# Shaping a nanobody against a DUF2147 protein

The target is a DUF2147 domain-containing protein from Bacteroidota.

Target sequence: MKYLIVIFLGLWTSVGAFGQSKSDAILGQYWINNKEGRIQIYKRNQCYYGKIVWRRVPRKDSENPDPQLRSRRVLGITFLYNFTYDDGEWIGGKVYNINNGRTYSGKLWLEDGGKTLKMRGYIGYSLFGKTMRLQRVSR

Starting nanobody, numbered sequentially along the chain: QVQLVESGGGLVQPGRSLRLSCAASGYTLKRNDVAWYRQAPGKQRELVASIGSRGRTNYADSVKGRFTISRDNGKNTVYLQMNSLKPEDTAVYYCNVLGEDYWGQGTQVTVSS

Here is the predicted structure of the unmutated complex.
Amino acid sequence: MKYLIVIFLGLWTSVGAFGQSKSDAILGQYWINNKEGRIQIYKRNQCYYGKIVWRRVPRKDSENPDPQLRSRRVLGITFLYNFTYDDGEWIGGKVYNINNGRTYSGKLWLEDGGKTLKMRGYIGYSLFGKTMRLQRVSR
Amino acid sequence: QVQLVESGGGLVQPGRSLRLSCAASGYTLKRNDVAWYRQAPGKQRELVASIGSRGRTNYADSVKGRFTISRDNGKNTVYLQMNSLKPEDTAVYYCNVLGEDYWGQGTQVTVSS
Repeated sequence: MKYLIVIFLGLWTSVGAFGQSKSDAILGQYWINNKEGRIQIYKRNQCYYGKIVWRRVPRKDSENPDPQLRSRRVLGITFLYNFTYDDGEWIGGKVYNINNGRTYSGKLWLEDGGKTLKMRGYIGYSLFGKTMRLQRVSR
Repeated sequence: QVQLVESGGGLVQPGRSLRLSCAASGYTLKRNDVAWYRQAPGKQRELVASIGSRGRTNYADSVKGRFTISRDNGKNTVYLQMNSLKPEDTAVYYCNVLGEDYWGQGTQVTVSS
């Protein structure tokens, strides 16, 4: 065992050895649509993103408004992008919907002690968007 | 188990006021967008007012300036203050968590001389 690593890993402080902030609580993988797909929330440049990391049924991005993108597979695309954390919510980002090719303004938040990701998409400042529930993948 | 309980309805004369409450149990309203709907006999259910998690409000044109939606996250409750009531406001009023299929049983508001 490396002495320096063991010593640092064995110390727990009031600031937490895990280093996780409230904004990073959203990171991880989530199931969508009754486990028909899985997404990963990740952080880059102070912003939060979501990409499709698994699907039960392969699919192409056939509804994309850009004809040059319609033949690409949806697996691996980033469909949530540019979210920033503010007081328990991840806001200011966009949600791309592969089913209709539209991009919505989005709001993300956690419920059930972080086990459920809620995602709401809307156009403009309207409250008439749809809400999706995504269960966190354990492990 | 999720419950939404509307209260505060009743029979009132035109020009009077009522305050409706929507109290939630088994579900936290804080991060959610909440709306009031109403349905008069023989008519389709219509949106009356909505309030976002960050406080943004929207109103149907027929109630602007008379109705005010508000929220108290500490009490897990959303309110609809209804002033200058008109006979046309007679309906069953429902609250709903937008994007969810959570509805209460409604509260009757009747405005009649």

All structures and binding outcomes here are computational predictions, not measurements.

## CDR1 and CDR2 at the charged strands

Q: What does N32R+S53G do to the starting nanobody, the first parent?

A: The modelled interface deteriorates sharply. In the parent, binder N32 hydrogen-bonds to target E111, and binder S53 to target E89 and K107. Arginine is much longer than asparagine and glycine has no hydroxyl, but the variant cannot be placed reliably, so neither change can be singled out.

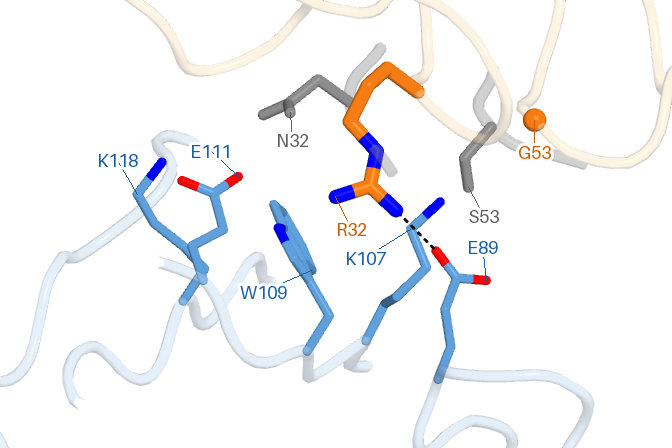
N32R+S53G near target E89, K107 and E111, with old side chains gray, new ones orange and target residues blue. These views use one predicted model apiece and draw its polar contacts as dashes; only those that persist from model to model count as bonds in the text.

Q: How does D33N+G52Q fare?

A: It is expected to be a far weaker binder. Binder D33 forms salt bridges with target K107 and R120, while G52 has no lasting contact. Losing the negative charge is a plausible cause, though the variant's pose is uncertain.

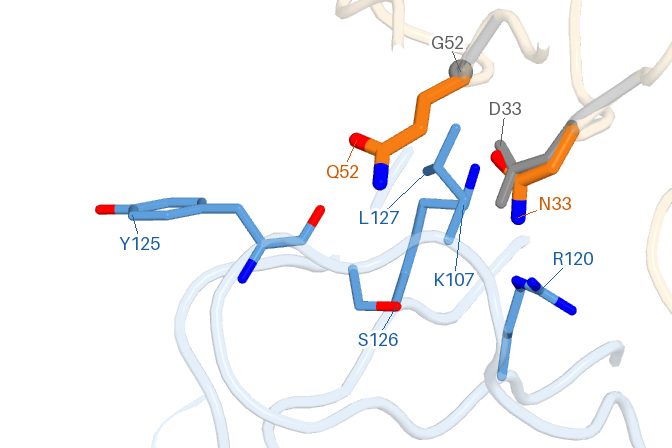
D33N+G52Q overlaid on the parent's pose, near target K107, R120 and L127.

Q: What about N32R+R56N?

A: This pair is expected to hurt badly and gives no dependable pose. It replaces the binder's partners for target E111 and Y125, respectively. A repeated setback casts suspicion on N32R without isolating it.

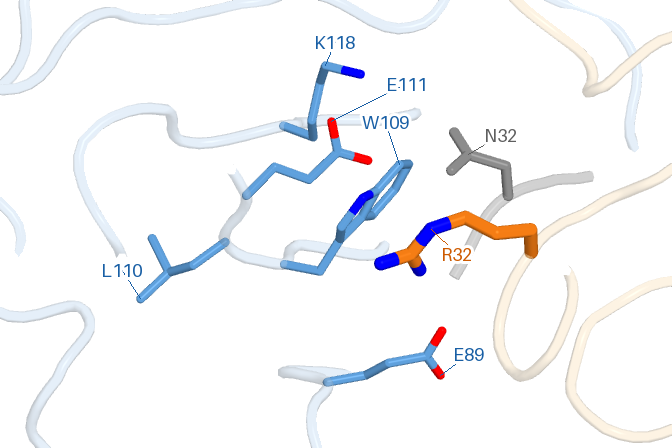
N32R beside target W109, E111 and K118.

Q: What follows from S53V+G99D?

A: Predicted binding is much weaker, with no clear placement. Valine cannot make serine's hydrogen bonds to target E89 and K107. Binder G99 grazes target R120 and T131, where an aspartate may lack room.

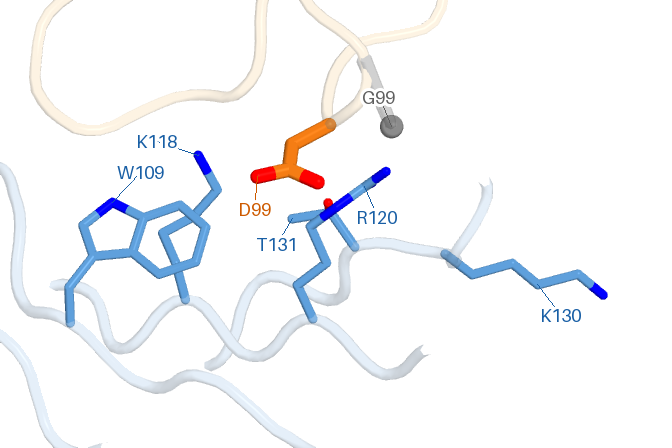
G99D overlaid on the parent's pose, near target R120 and T131.

Q: How does S50T+S53A compare?

A: The modelled interface deteriorates greatly, leaving the pose unresolved. Threonine adds a methyl where binder S50 skims target L127, and alanine removes the hydroxyl serving target E89 and K107. Either could matter.

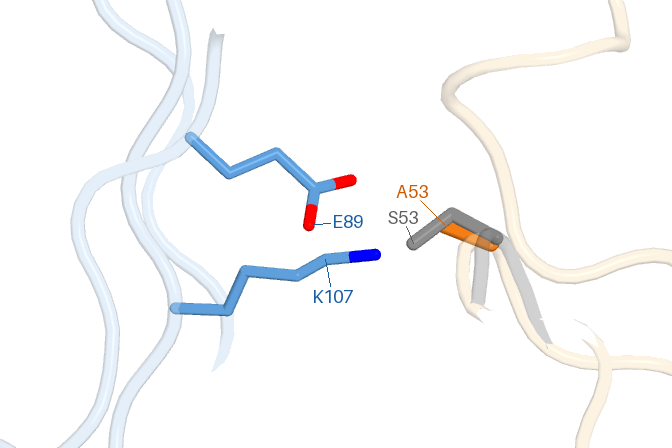
S53A overlaid on the parent's pose, beside target E89 and K107.

## CDR1 beside the target's D87 loop

Q: What is the effect of R31Y+Y102F?

A: A far weaker binder is expected, its position uncertain. Binder R31 hydrogen-bonds to the backbone of target D87 and lies against G88, E89 and W109. Binder Y102 only brushes target R133, so losing the flexible, positive arginine seems the likelier cause.

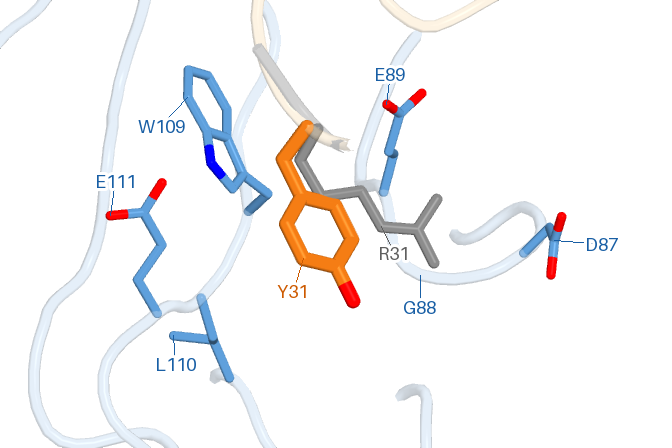
R31Y overlaid on the parent's pose, near target D87, E89 and W109.

Q: And R31L+D33E?

A: These changes are expected to hurt severely, and no trustworthy pose emerges. Leucine's side chain cannot hydrogen-bond to target D87. Glutamate keeps the charge, but its extra length may fit target K107 and R120 poorly.

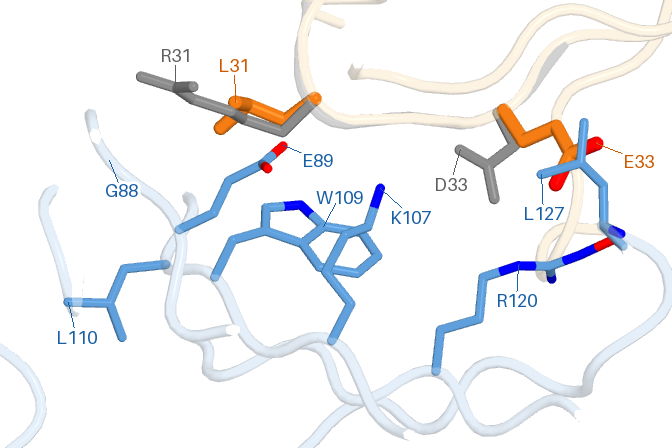
R31L+D33E overlaid on the parent's pose, near target K107, W109 and R120.

## The CDR3 acid and the CDR2 turn

Q: What does I51W+E100D bring?

A: The modelled interface improves, and this variant becomes the parent. Binder position 51 makes no stable target contact before or after. The shorter D100 keeps the salt bridge to target K118 but loses that to R133.

Elsewhere, binder N32 gains contact with target W109 and a hydrogen bond to K118, and binder D33 settles against target R120. Binder S53 loses its hydrogen bonds, and R56 leaves target Y125. Closer seating of CDR1 may outweigh these losses, but the contacts do not reveal which change is responsible.

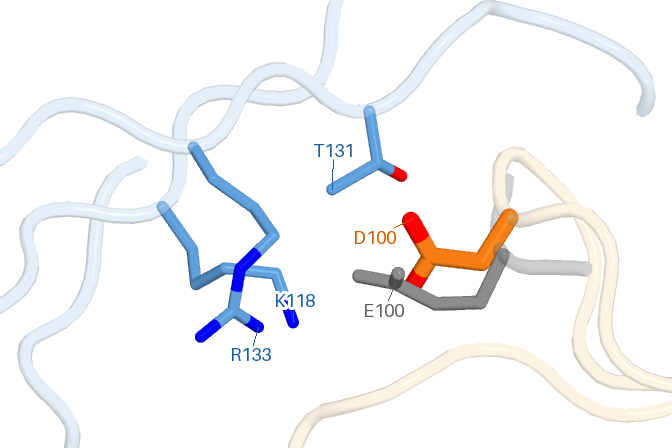
E100D beside target K118, T131 and R133.

Q: How does this parent respond to G52Y+S53G?

A: The variant is expected to be a far stronger binder and takes over as parent. Where binder G52 only grazed target L127, Y52 rests against both Y122 and L127, an aromatic and aliphatic patch that suits its ring. Binder G53 replaces serine's faint contacts with a backbone hydrogen bond to target K107.

Binder D33 also gains packing with target Y122, and binder R54 with target I91. Glycine may help the loop accommodate the tyrosine, though neither change is tested alone. The earlier setback with S53G therefore does not make serine essential.

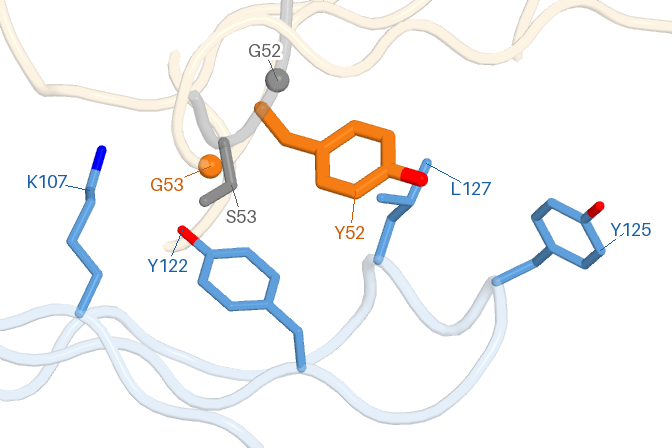
G52Y+S53G near target K107, Y122 and L127.

## The target's acidic and basic patches

Q: What happens with R31W+N58W?

A: The modelled interface deteriorates steeply, with no settled pose. Binder R31 now also forms a salt bridge with target E89, which tryptophan cannot supply. Binder N58 has no persistent contact, so the parent's contacts point toward position 31.

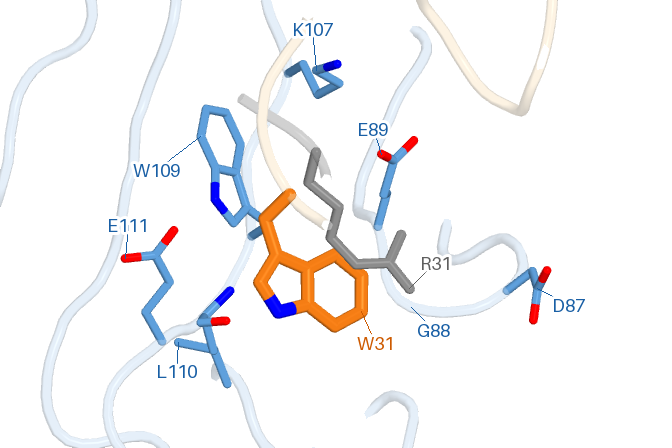
R31W among target D87, E89 and W109.

Q: Where does R31Y+D100S lead?

A: Much weaker binding is predicted, and the placement is unclear. In this parent, binder D100 pairs with both K118 and R133 of the target. Both changes remove a charge that complements the target, which probably contributes.

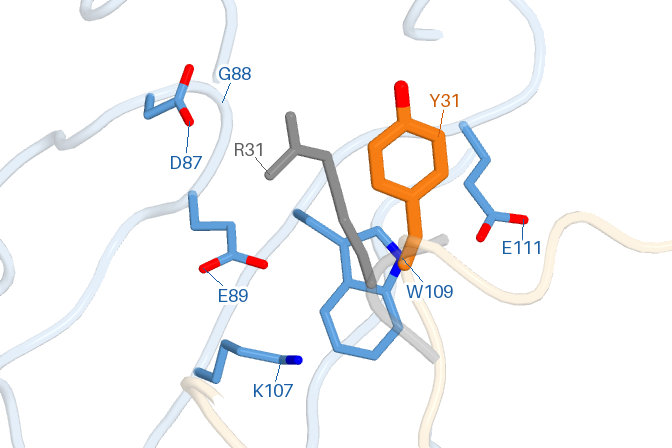
R31Y overlaid on the parent's pose, near target D87, E89 and W109.

Q: What does G99A+D100S do?

A: It is expected to hurt greatly and yields no reliable pose. Binder G99 and target T131 share a backbone-to-backbone hydrogen bond, whose geometry an added methyl could disturb. Serine also cannot replace the salt bridges to target K118 and R133.

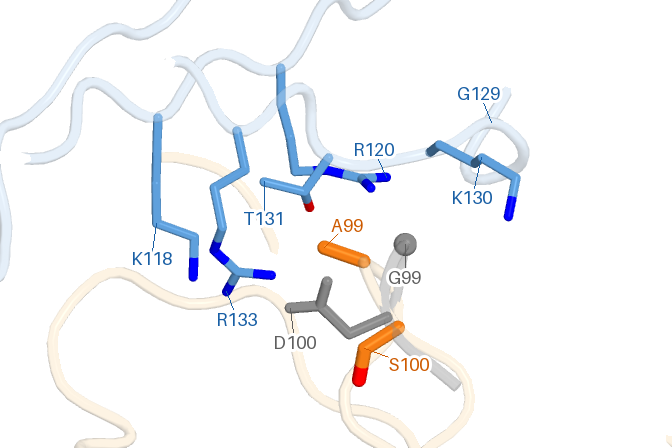
G99A+D100S overlaid on the parent's pose, near target K118, T131 and R133.

Q: How about Y27F+R54Y?

A: Predicted binding falls steeply, with the pose in doubt. Phenylalanine lacks the hydroxyl that links binder Y27 to target K118. Tyrosine at 54 might still cover target I91, but cannot reproduce arginine's salt bridges to D86 and E89.

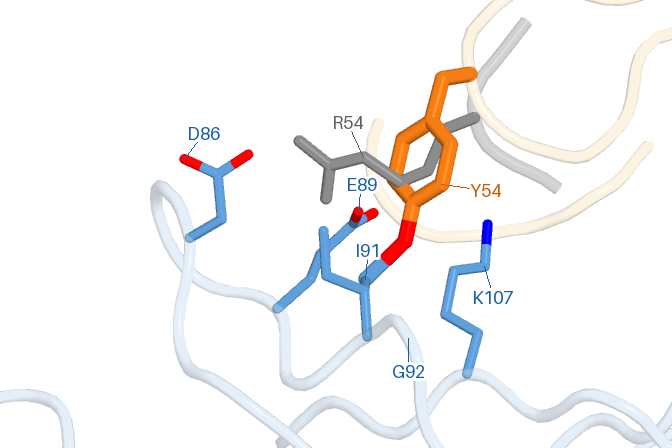
R54Y beside target D86, E89 and I91.

Q: What comes of R31M+L98I?

A: The variant is expected to be a much weaker binder and cannot be positioned with confidence. Methionine is flexible but offers target E89 no charge. Binder L98 hydrogen-bonds to target T131 through its backbone, which a β-branched isoleucine might displace.

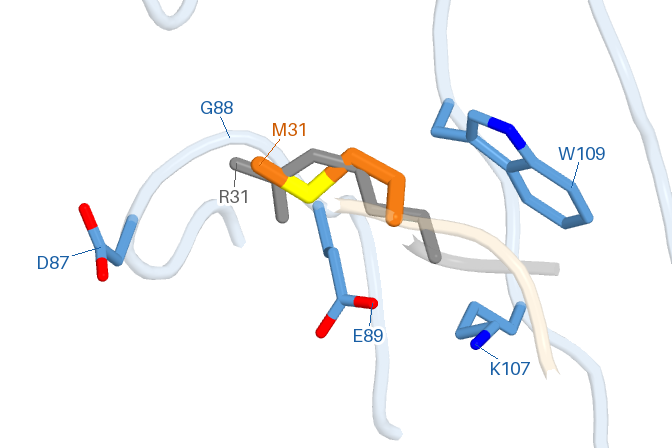
R31M among target D87, E89 and W109.

## Binder positions 32 and 33

Q: What is the result of N32R+Y52A?

A: The modelled interface deteriorates heavily. Binder R32 stays against target W109 but trades hydrogen bonds with E111 and K118 for a salt bridge to E89, close to the like-charged K107. Binder A52 loses the contacts with target Y122 and L127.

CDR1 also rearranges. Binder Y27 switches from target K118 to E111, and binder R31 loses its hold on target G88 and the D87 backbone. New salt bridges from binder K30 and R31 to target D87 apparently do not compensate.

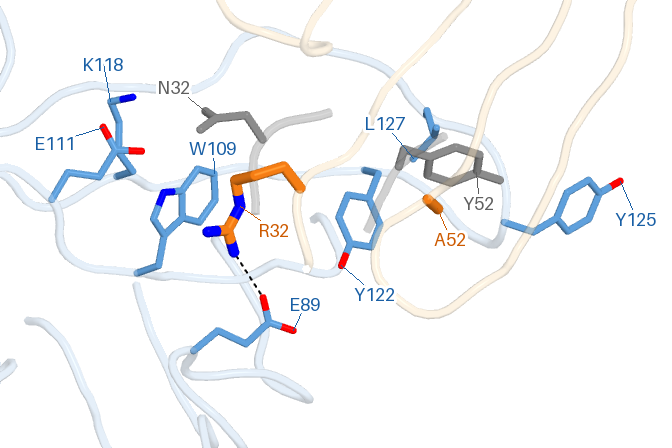
N32R+Y52A near target E89, W109, Y122 and L127.

Q: How does D33E+L98M perform?

A: Far weaker binding is expected. Binder E33 keeps its hold on target R120 but loses aspartate's salt bridge to K107 and its hydrogen bond and packing with Y122. Binder M98 meets target L127 but lacks the backbone bond to T131.

Binder Y52 also parts from target Y122, and binder G53 from target K107. This suggests that length matters alongside charge at 33, although L98M may share the blame.

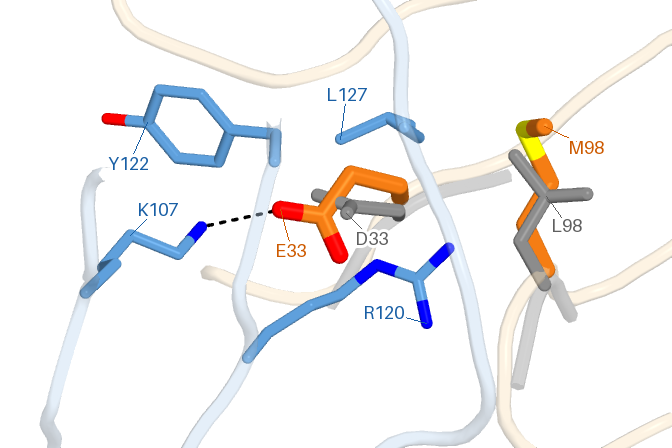
D33E+L98M beside target K107, R120, Y122 and L127.

Q: What does R31N+N32R change?

A: The pair is expected to hurt, though less drastically. Binder N31 keeps the hydrogen bonds with target D87 and K107 and still touches E89, but loses the salt bridge and the contacts with G88 and W109. Binder R32 again leaves target E111 and K118 for E89, near the positive K107.

Binder Y27 shifts to target E111 and binder K30 pairs with target D87, while binder D33 loses packing with target R120 and binder G53 its bond to K107. Every variant with N32R falls behind, plausibly because arginine upsets this network.

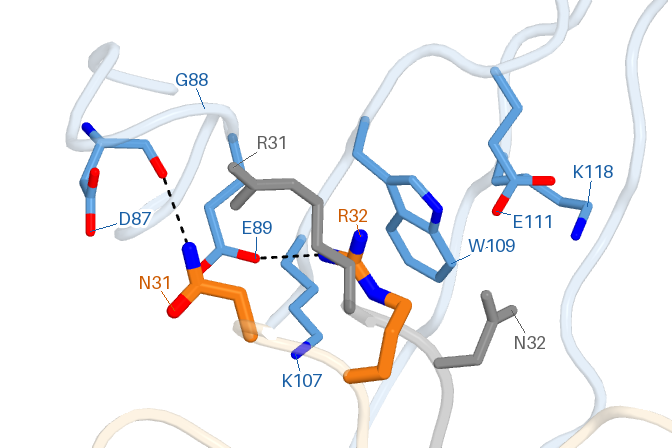
R31N+N32R near target D87, E89, K107 and W109.

## The whole interface

The best design carries I51W+G52Y+S53G+E100D. It is expected to be a far stronger binder than the start, and its interface is predicted with moderate confidence.

Final sequence: QVQLVESGGGLVQPGRSLRLSCAASGYTLKRNDVAWYRQAPGKQRELVASWYGRGRTNYADSVKGRFTISRDNGKNTVYLQMNSLKPEDTAVYYCNVLGDDYWGQGTQVTVSS

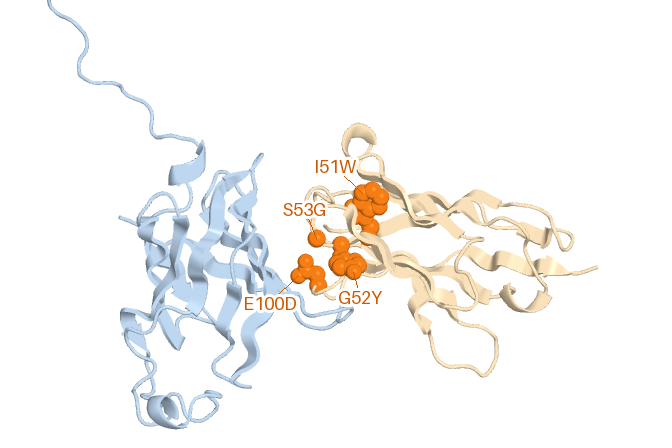
The final complex, with the target pale blue, the binder pale orange and side chains that differ from the start as orange spheres.

The predictions favor a binder that matches the target's charges. They prefer arginines at binder 31 and 54 for the acidic stretch from target D86 to E89, a short aspartate at 33 for target K107 and R120, and an acid at 100 for target K118 and R133. Polar binder residues Y27 and N32 supply hydrogen bonds around target K118 and E111. Tyrosine at 52, paired with glycine at 53, covers target Y122 and L127, while the backbone of binder L98 and G99 holds target T131.

Because all changes come in pairs, each preference is an inference. The predictions argue against replacing binder R31 or R54, putting arginine at 32, neutralizing or lengthening D33, trimming Y52, enlarging G99, or removing the charge at 100.